A small alanine, set among the charged residues of a helix, lay at the center of this site on bacterial catechol 2,3-dioxygenase. The binder was a nanobody, numbered here sequentially along its chain. All structures and binding effects below were computed, and none was measured at the bench.

Target sequence: MHRWYARPVLFVSDVNRALHFYTDMLGFKRAWHEGDGQGKVCQVDRAGCEIILYEDAGRRDKGRLFVELTREGIAEFKREIAERSIPSKKSWWGYDVIQIDDPDDNELLFPLADGDDEASHAA

Starting nanobody: QVQLQESGGGLVQAGGSLRLSCVASGRTISDDIVVWFRQAPGKERKFVAAIIDEETFYAESVKGRFTISRDNAKNTVHLQMNSLKPEDTAVYYCHSQDLNSKKTYWGKGTQVTVSS

Backbone model:
């Protein structure tokens, strides 16, 4: 049985700045960085989420990636946001989402568990 | 314009209790991520407790002894500190993150000193 697999590519203006954001703020780890760490392309990984960061300052398209976490993963991520003071906002996609923008305004969108907790912004 | 004001610190003997308050003015913090941090002399500032909506999170060193709570009618977040230890001695800071603008705000801190 063969499965198709894809890795998103997010364009950034400075790959080292982006790498530090993903590793230091969001807890990803660097999987590889071309050219012995001097190149314009790298990959960051966390818990099966694999993202290629590609330096191309001339590109203006902004990536958008939904990252689905388990209920436990959402709670852990909320703790990390509080502990690290990670810039974040809530947005609405038919359900509540925590939105994290990287330094180049690529959007990481984390759906919140919608169970019986509350309506969006109920308290 | 926006201000966070901590209060309730002071000197207390080990085993005692204090209740810290963080009152916001200039904006409503009921939907913010609100965090208590503390900084002991010569050390880095460390996470103590957070409240996001009705969910609460605690550093392992304070779990079971400290309780964070929110009083939205008074635009206030509290930290109830029980069974205080000398190791809890620090300046305690209130921090609030606005989830609409991503702006953050810090209070000036309140001193807590726990004598043995």
């Amino acid at each position: 049985m063969h499965r198709w697999y894809a890795r998103p590519v997010l364009f950034v203006s400075d790959v080292n700045r982006a790498l530090h954001f993903y590793t230091d703020m969001l807890g990803f780890k660097r999987a590889w960085h071309e050219g012995d760490g001097q190149g314009k392309v790298c990959q960051v990984d966390r818990a099966g989420c694999e993202i290629i960061l590609y330096e191309d300052a001339g590109r203006r398209d902004k990536g958008r990636l939904f990252v689905e976490l388990t209920r436990e993963g959402i709670a852990e991520f909320k703790r990390e946001i509080a502990e690290r003071s990670i810039p974040s906002k809530k947005s609405w996609w038919g359900y509540d989402v925590i939105q994290i923008d990287d330094p180049d305004d690529n959007e990481l969108l984390f759906p919140l568990a919608d169970g019986d907790d509350e309506a969006s912004h109920a308290a | 314009q926006v201000q966070l004001q901590e209060s309730g610190g002071g000197l207390v003997q080990a085993g005692g209790s204090l209740r810290l308050s963080c009152v916001a003015s200039g904006r409503t913090i009921s939907d913010d991520i609100v965090v208590w941090f503390r900084q002991a002399p010569g050390k880095e500032r460390k996470f103590v407790a957070a409240i996001i909506d009705e969910e609460t999170f605690y550093a392992e060193s304070v779990k079971g002894r400290f309780t964070i709570s929110r009083d939205n009618a008074k635009n206030t977040v509290h930290l109830q500190m029980n069974s205080l230890k000398p190791e809890d001695t620090a300046v305690y800071y209130c921090h609030s993150q606005d989830l609409n603008s991503k702006k953050t705000y810090w209070g000036k801190g309140t001193q807590v000193t726990v004598s043995s």

The starting binder's CDR1, CDR2 and framework covered the target helix around Ala82, while CDR3 followed the adjoining loop and strand from Ile86 to Lys90. Each mutant was built from, and compared with, the best design so far, called the current lead.

The first mutant, Ile33Pro, changed a CDR1 residue that rested on target Ala82. The binder bearing it was predicted to underperform the starting design by a wide margin. No reliable bound arrangement emerged. Proline restricts the backbone and lacks an amide hydrogen, so it may have distorted the end of CDR1.

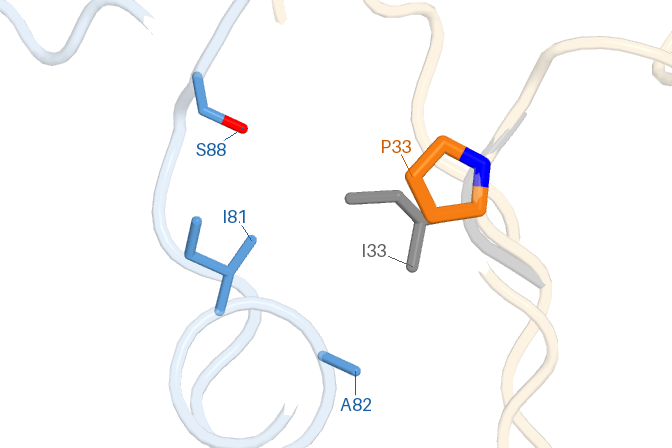
Ile33Pro overlaid on the earlier design's pose near target Ile81, Ala82 and Ser88, with the old side chain gray, the new one orange and target residues blue. In every panel, a dashed line is a polar contact in that particular model; the text counts only contacts that most of the models share.

Lys102Ala shortened a CDR3 residue that lay against target Pro87, Ser88 and Lys89 and formed a salt bridge with target Asp101. The computed outcome was an improvement, and this mutant became the current lead. Alanine gave up the salt bridge but kept the packing, and binder Gln97 gained contact with Pro87. An exposed ion pair may have been worth less than removing a flexible positive side chain from beside Lys89.

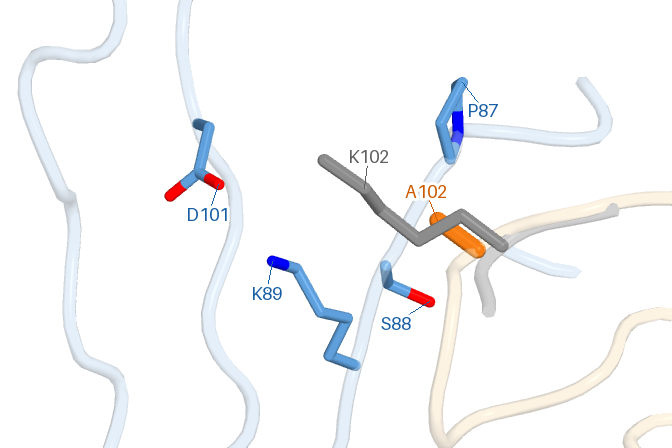
Lys102Ala with target Pro87, Ser88, Lys89 and Asp101.

Phe57Asn and Asn100Asp came together. Binder Phe57 had covered target Lys78 and Arg79, while Asn100 only grazed Lys89. Predicted binding worsened sharply, and the complex could not be modelled with confidence. Losing a ring that lay over the hydrocarbon stems of those basic residues was a plausible cause, though the changes were not separated.

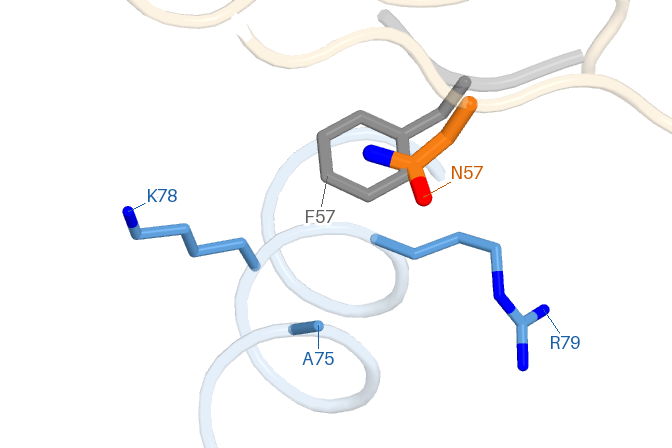
Phe57Asn with target Ala75, Lys78 and Arg79.

Val34Met altered a CDR1 position with no lasting target contact. Applied to the current lead, it was binding-neutral in the model and was not kept. Methionine made no steady contact either, probably because this side chain faced away from the interface.

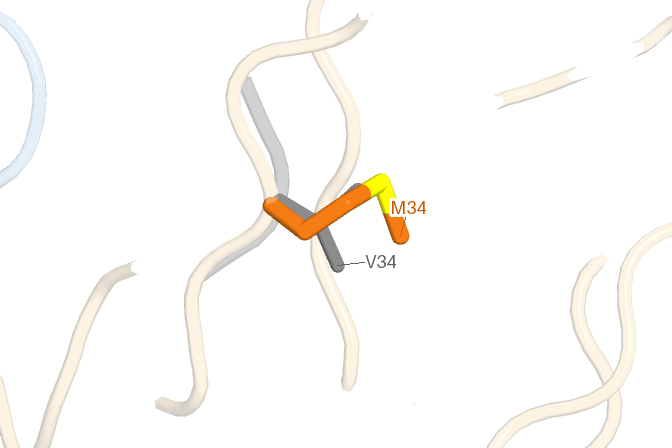
Val34Met, with no target residue close enough to draw.

Ile52Trp and Thr56Leu were paired in CDR2, where Ile52 touched target Lys78 and Thr56 had no regular partner. Swapping them in was expected to make a stronger binder, and both were carried forward. Trp52 spread across Lys78, Ile81 and Ile98, while Leu56 stayed clear of the target. Covering this hydrophobic patch probably outweighed the loss of the salt bridge from binder Asp53 to target Lys90, although tryptophan was not tested alone.

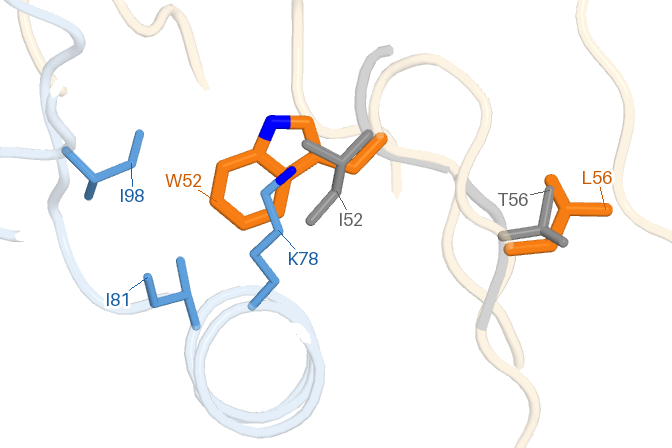
Ile52Trp and Thr56Leu with target Lys78, Ile81 and Ile98.

Gln97Tyr replaced a CDR3 residue that hydrogen-bonded to the backbone of target Ile86 and Ser88 and touched Pro87. This mutant fell far below the current lead in predicted binding. Tyrosine packed against Pro87 and Ser88 but kept only the bond to Ser88. Binder Leu99 and Ala102 also lost contacts along the loop, suggesting that the ring wedged CDR3 away.

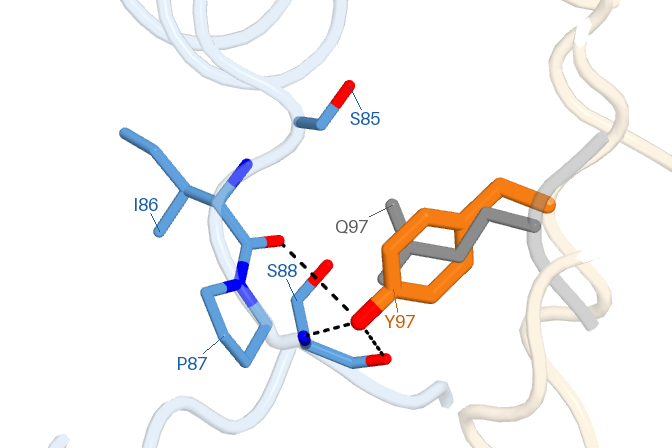
Gln97Tyr with target Ser85, Ile86, Pro87 and Ser88.

The next mutant combined Phe57Asp and Leu99His. Phe57 lay over target Lys78 and Arg79, and Leu99 touched Ser88 and shared a backbone hydrogen bond with Lys90. The computed outcome was a large loss. Asp57 lost Lys78 and put negative charge near target Glu83, while His99 kept the backbone bond and packed on Lys90. Repulsion and the missing phenyl ring were the likelier causes, but histidine could have contributed.

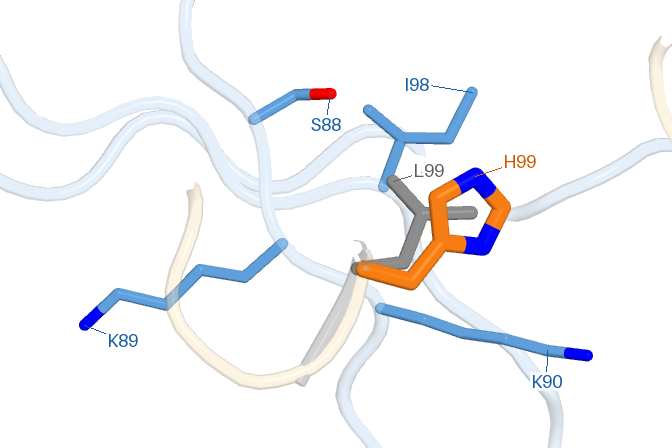
Leu99His with target Ser88, Lys89, Lys90 and Ile98.

Glu55Asp shortened the CDR2 acid that paired with target Lys78. Predicted binding held steady, and the current lead stayed. Aspartate made the same salt bridge, so the flexible lysine could apparently reach either acid.

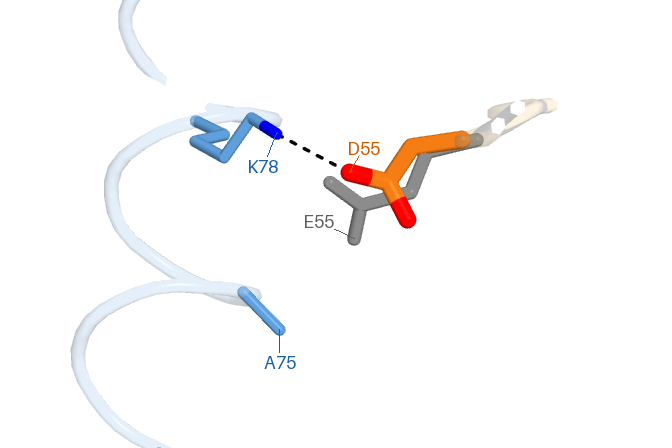
Glu55Asp with target Ala75 and Lys78.

Ser101Thr added a methyl group to a binder residue that just brushed target Lys89. The change was computed to be neutral and was left out. Threonine remained at the margin, and a new contact between framework Phe37 and target Glu83 brought no evident benefit.

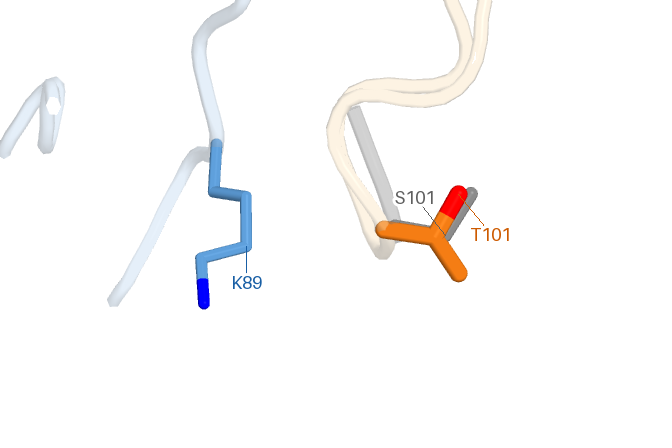
Ser101Thr with target Lys89.

Trp52Leu and Gln97His changed the residue covering target Lys78, Ile81 and Ile98 and the one bonded to the Ile86 and Ser88 backbone. The pair was expected to leave a much weaker binder. Leu52 reached only Lys78, and the return of the Asp53 salt bridge did not compensate. His97, like tyrosine, lost the Ile86 bond, and CDR3 again shed neighboring contacts. Either change could have been responsible.

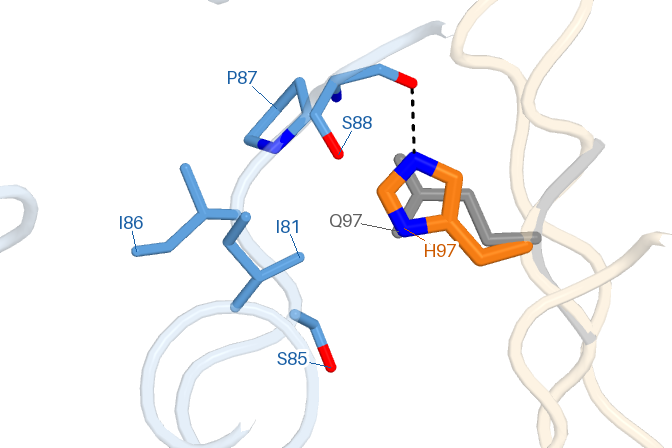
Gln97His with target Ile81, Ser85, Ile86, Pro87 and Ser88.

Trp52Ile and Ala102Lys restored two starting residues, replacing the tryptophan on the hydrophobic patch and the alanine against target Pro87, Ser88 and Lys89. This mutant was predicted to trail the current lead badly. Salt bridges to target Lys90 and Asp101 returned, but Ile81 and Ile98 were uncovered. Those ion pairs seemed a poor trade, and the retained Leu56 could not preserve the advantage.

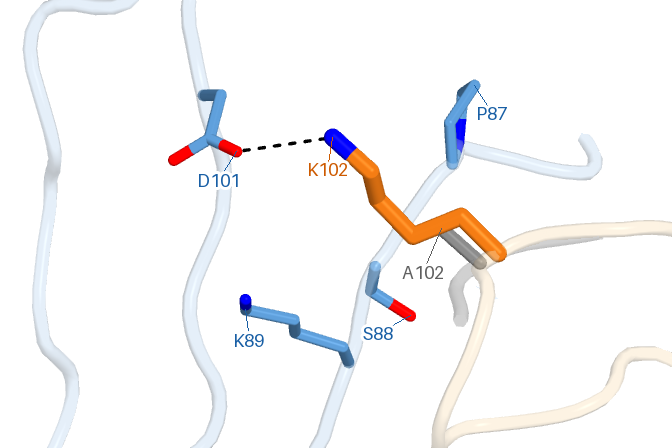
Ala102Lys with target Pro87, Ser88, Lys89 and Asp101.

Glu55Asp was then combined with Ala59Tyr. Glu55 paired with target Lys78, and Ala59 scarcely reached Arg79. The modelled outcome was essentially no change, and neither was adopted. The salt bridge persisted, while tyrosine still only skimmed Arg79, apparently finding no useful surface.

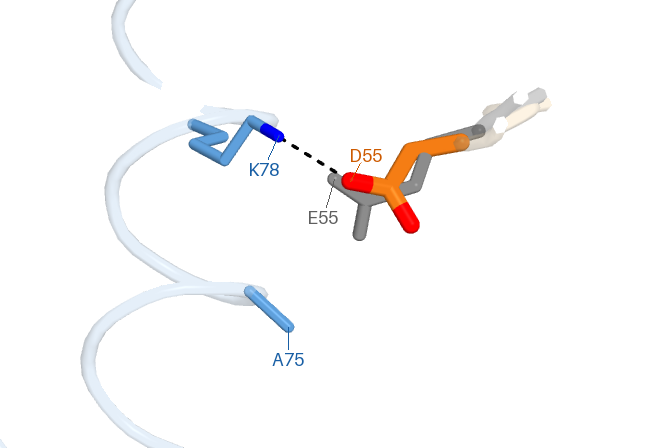
Glu55Asp, from the mutant also carrying Ala59Tyr, with target Ala75 and Lys78.

Ile33Trp enlarged the residue resting on target Ala82. Predicted binding worsened. Trp33 reached Lys78 and Ile81 as well as Ala82, but binder Trp52 lost Ile81 and Leu99 lost Ser88. The tryptophans seemed to compete for the same patch.

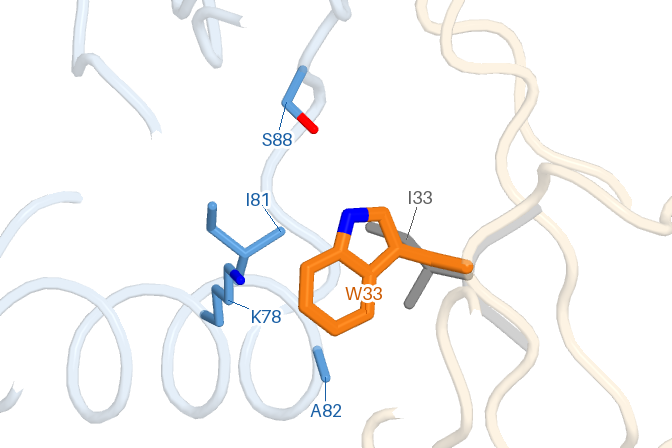
Ile33Trp with target Lys78, Ile81, Ala82 and Ser88.

Another mutant joined Glu55Asp, at the salt bridge with target Lys78, to Thr104Gln, at a CDR3 position without steady contact. Together they favored binding in the model, giving a new current lead. Asp55 kept the salt bridge, and Gln104 packed against target Ser85 and hydrogen-bonded to its backbone. Since Glu55Asp alone had been neutral, the longer reach of the glutamine amide probably explained the gain.

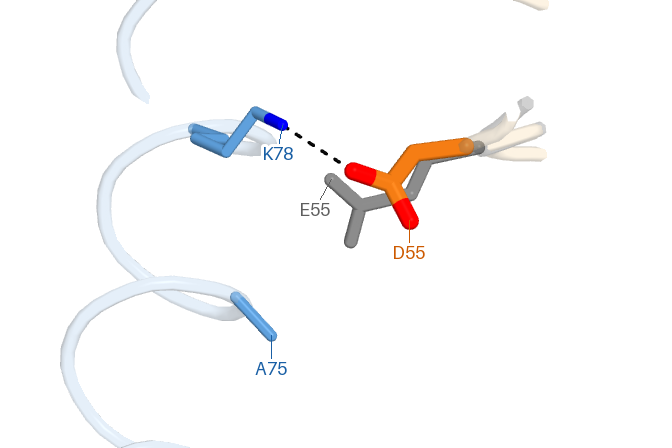
Glu55Asp, from the mutant also carrying Thr104Gln, with target Ala75 and Lys78.

Ile33Leu exchanged the side chain on target Ala82 for its isomer. The swap was expected to leave an equally good binder and was not retained. Leucine still covered Ala82, suggesting that a medium aliphatic side chain sufficed whatever its branching.

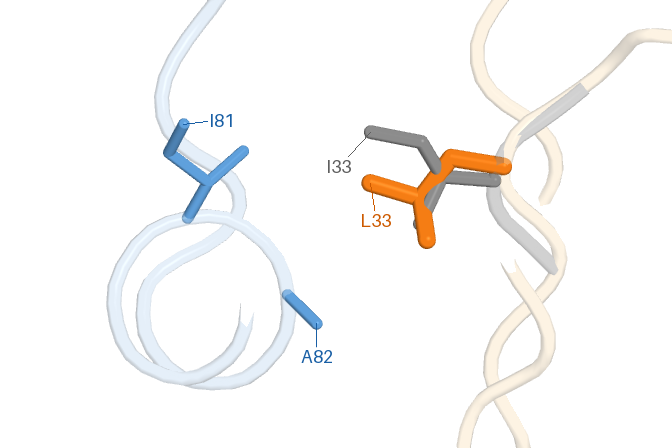
Ile33Leu with target Ile81 and Ala82.

Leu99Met changed the residue that now lay along target Ser88 and Lys89 and was backbone-bonded to Lys90. In predicted binding it performed like the current lead, which stood. Methionine preserved all these contacts, as suited a similar nonpolar side chain at a position bonded through its main chain.

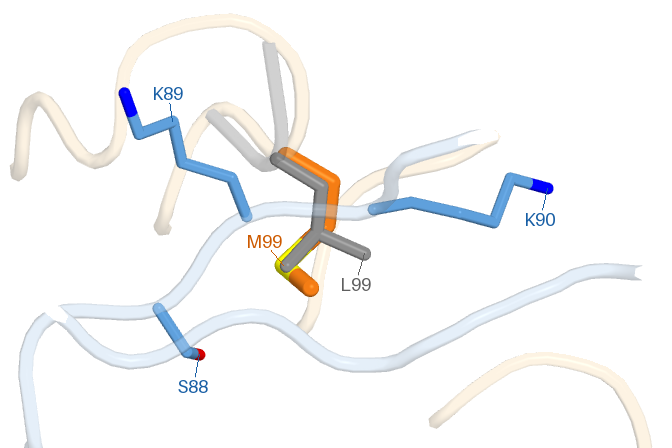
Leu99Met with target Ser88, Lys89 and Lys90.

Phe57Trp and Gln97Ser altered the ring over target Lys78 and Arg79 and the amide bonded to the Ile86 and Ser88 backbone. The computed outcome was about unchanged, and neither was kept. Trp57 extended to Ala82, while Ser97 made no lasting contact. A gain may have offset a loss, or the glutamine's bonds may have mattered less than avoiding a ring at position 97.

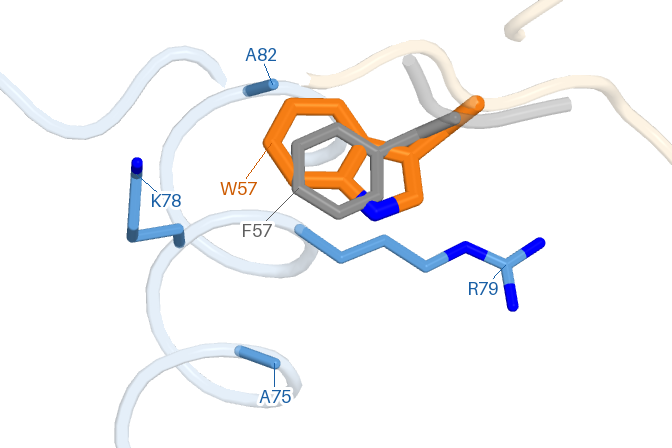
Phe57Trp with target Ala75, Lys78, Arg79 and Ala82.

The best design carried Ile52Trp, Glu55Asp, Thr56Leu, Lys102Ala and Thr104Gln. It was predicted to bind far better than the start, with a confidently modelled interface.

Final nanobody: QVQLQESGGGLVQAGGSLRLSCVASGRTISDDIVVWFRQAPGKERKFVAAIWDEDLFYAESVKGRFTISRDNAKNTVHLQMNSLKPEDTAVYYCHSQDLNSAKQYWGKGTQVTVSS

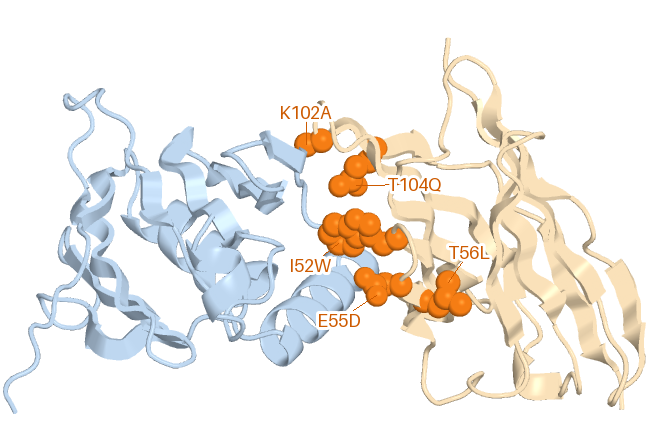
The whole final complex, with the target pale blue, the binder pale orange and side chains that differ from the start as orange spheres.

Along the target helix, the predictions favored nonpolar cover: tryptophan at binder position 52 over Lys78, Ile81 and Ile98, an aromatic ring at 57 over Lys78 and Arg79, and isoleucine or leucine at 33 on Ala82. Either acid served at 55 opposite Lys78. Binder Val35, Phe37, Phe47, Tyr58 and His95 also made contacts but were never varied.

Along the target loop and strand, the predictions favored glutamine at binder position 104 reaching the Ser85 backbone, alanine at 102, and leucine or methionine at 99. Glutamine fitted at 97, with serine tolerated alongside Trp57. They disfavored proline or tryptophan at 33, tyrosine and probably histidine at 97, and, on the evidence of paired changes, small polar or acidic residues at 57. Regaining salt bridges to target Lys90 and Asp101 did not make up for losing Trp52 and Ala102.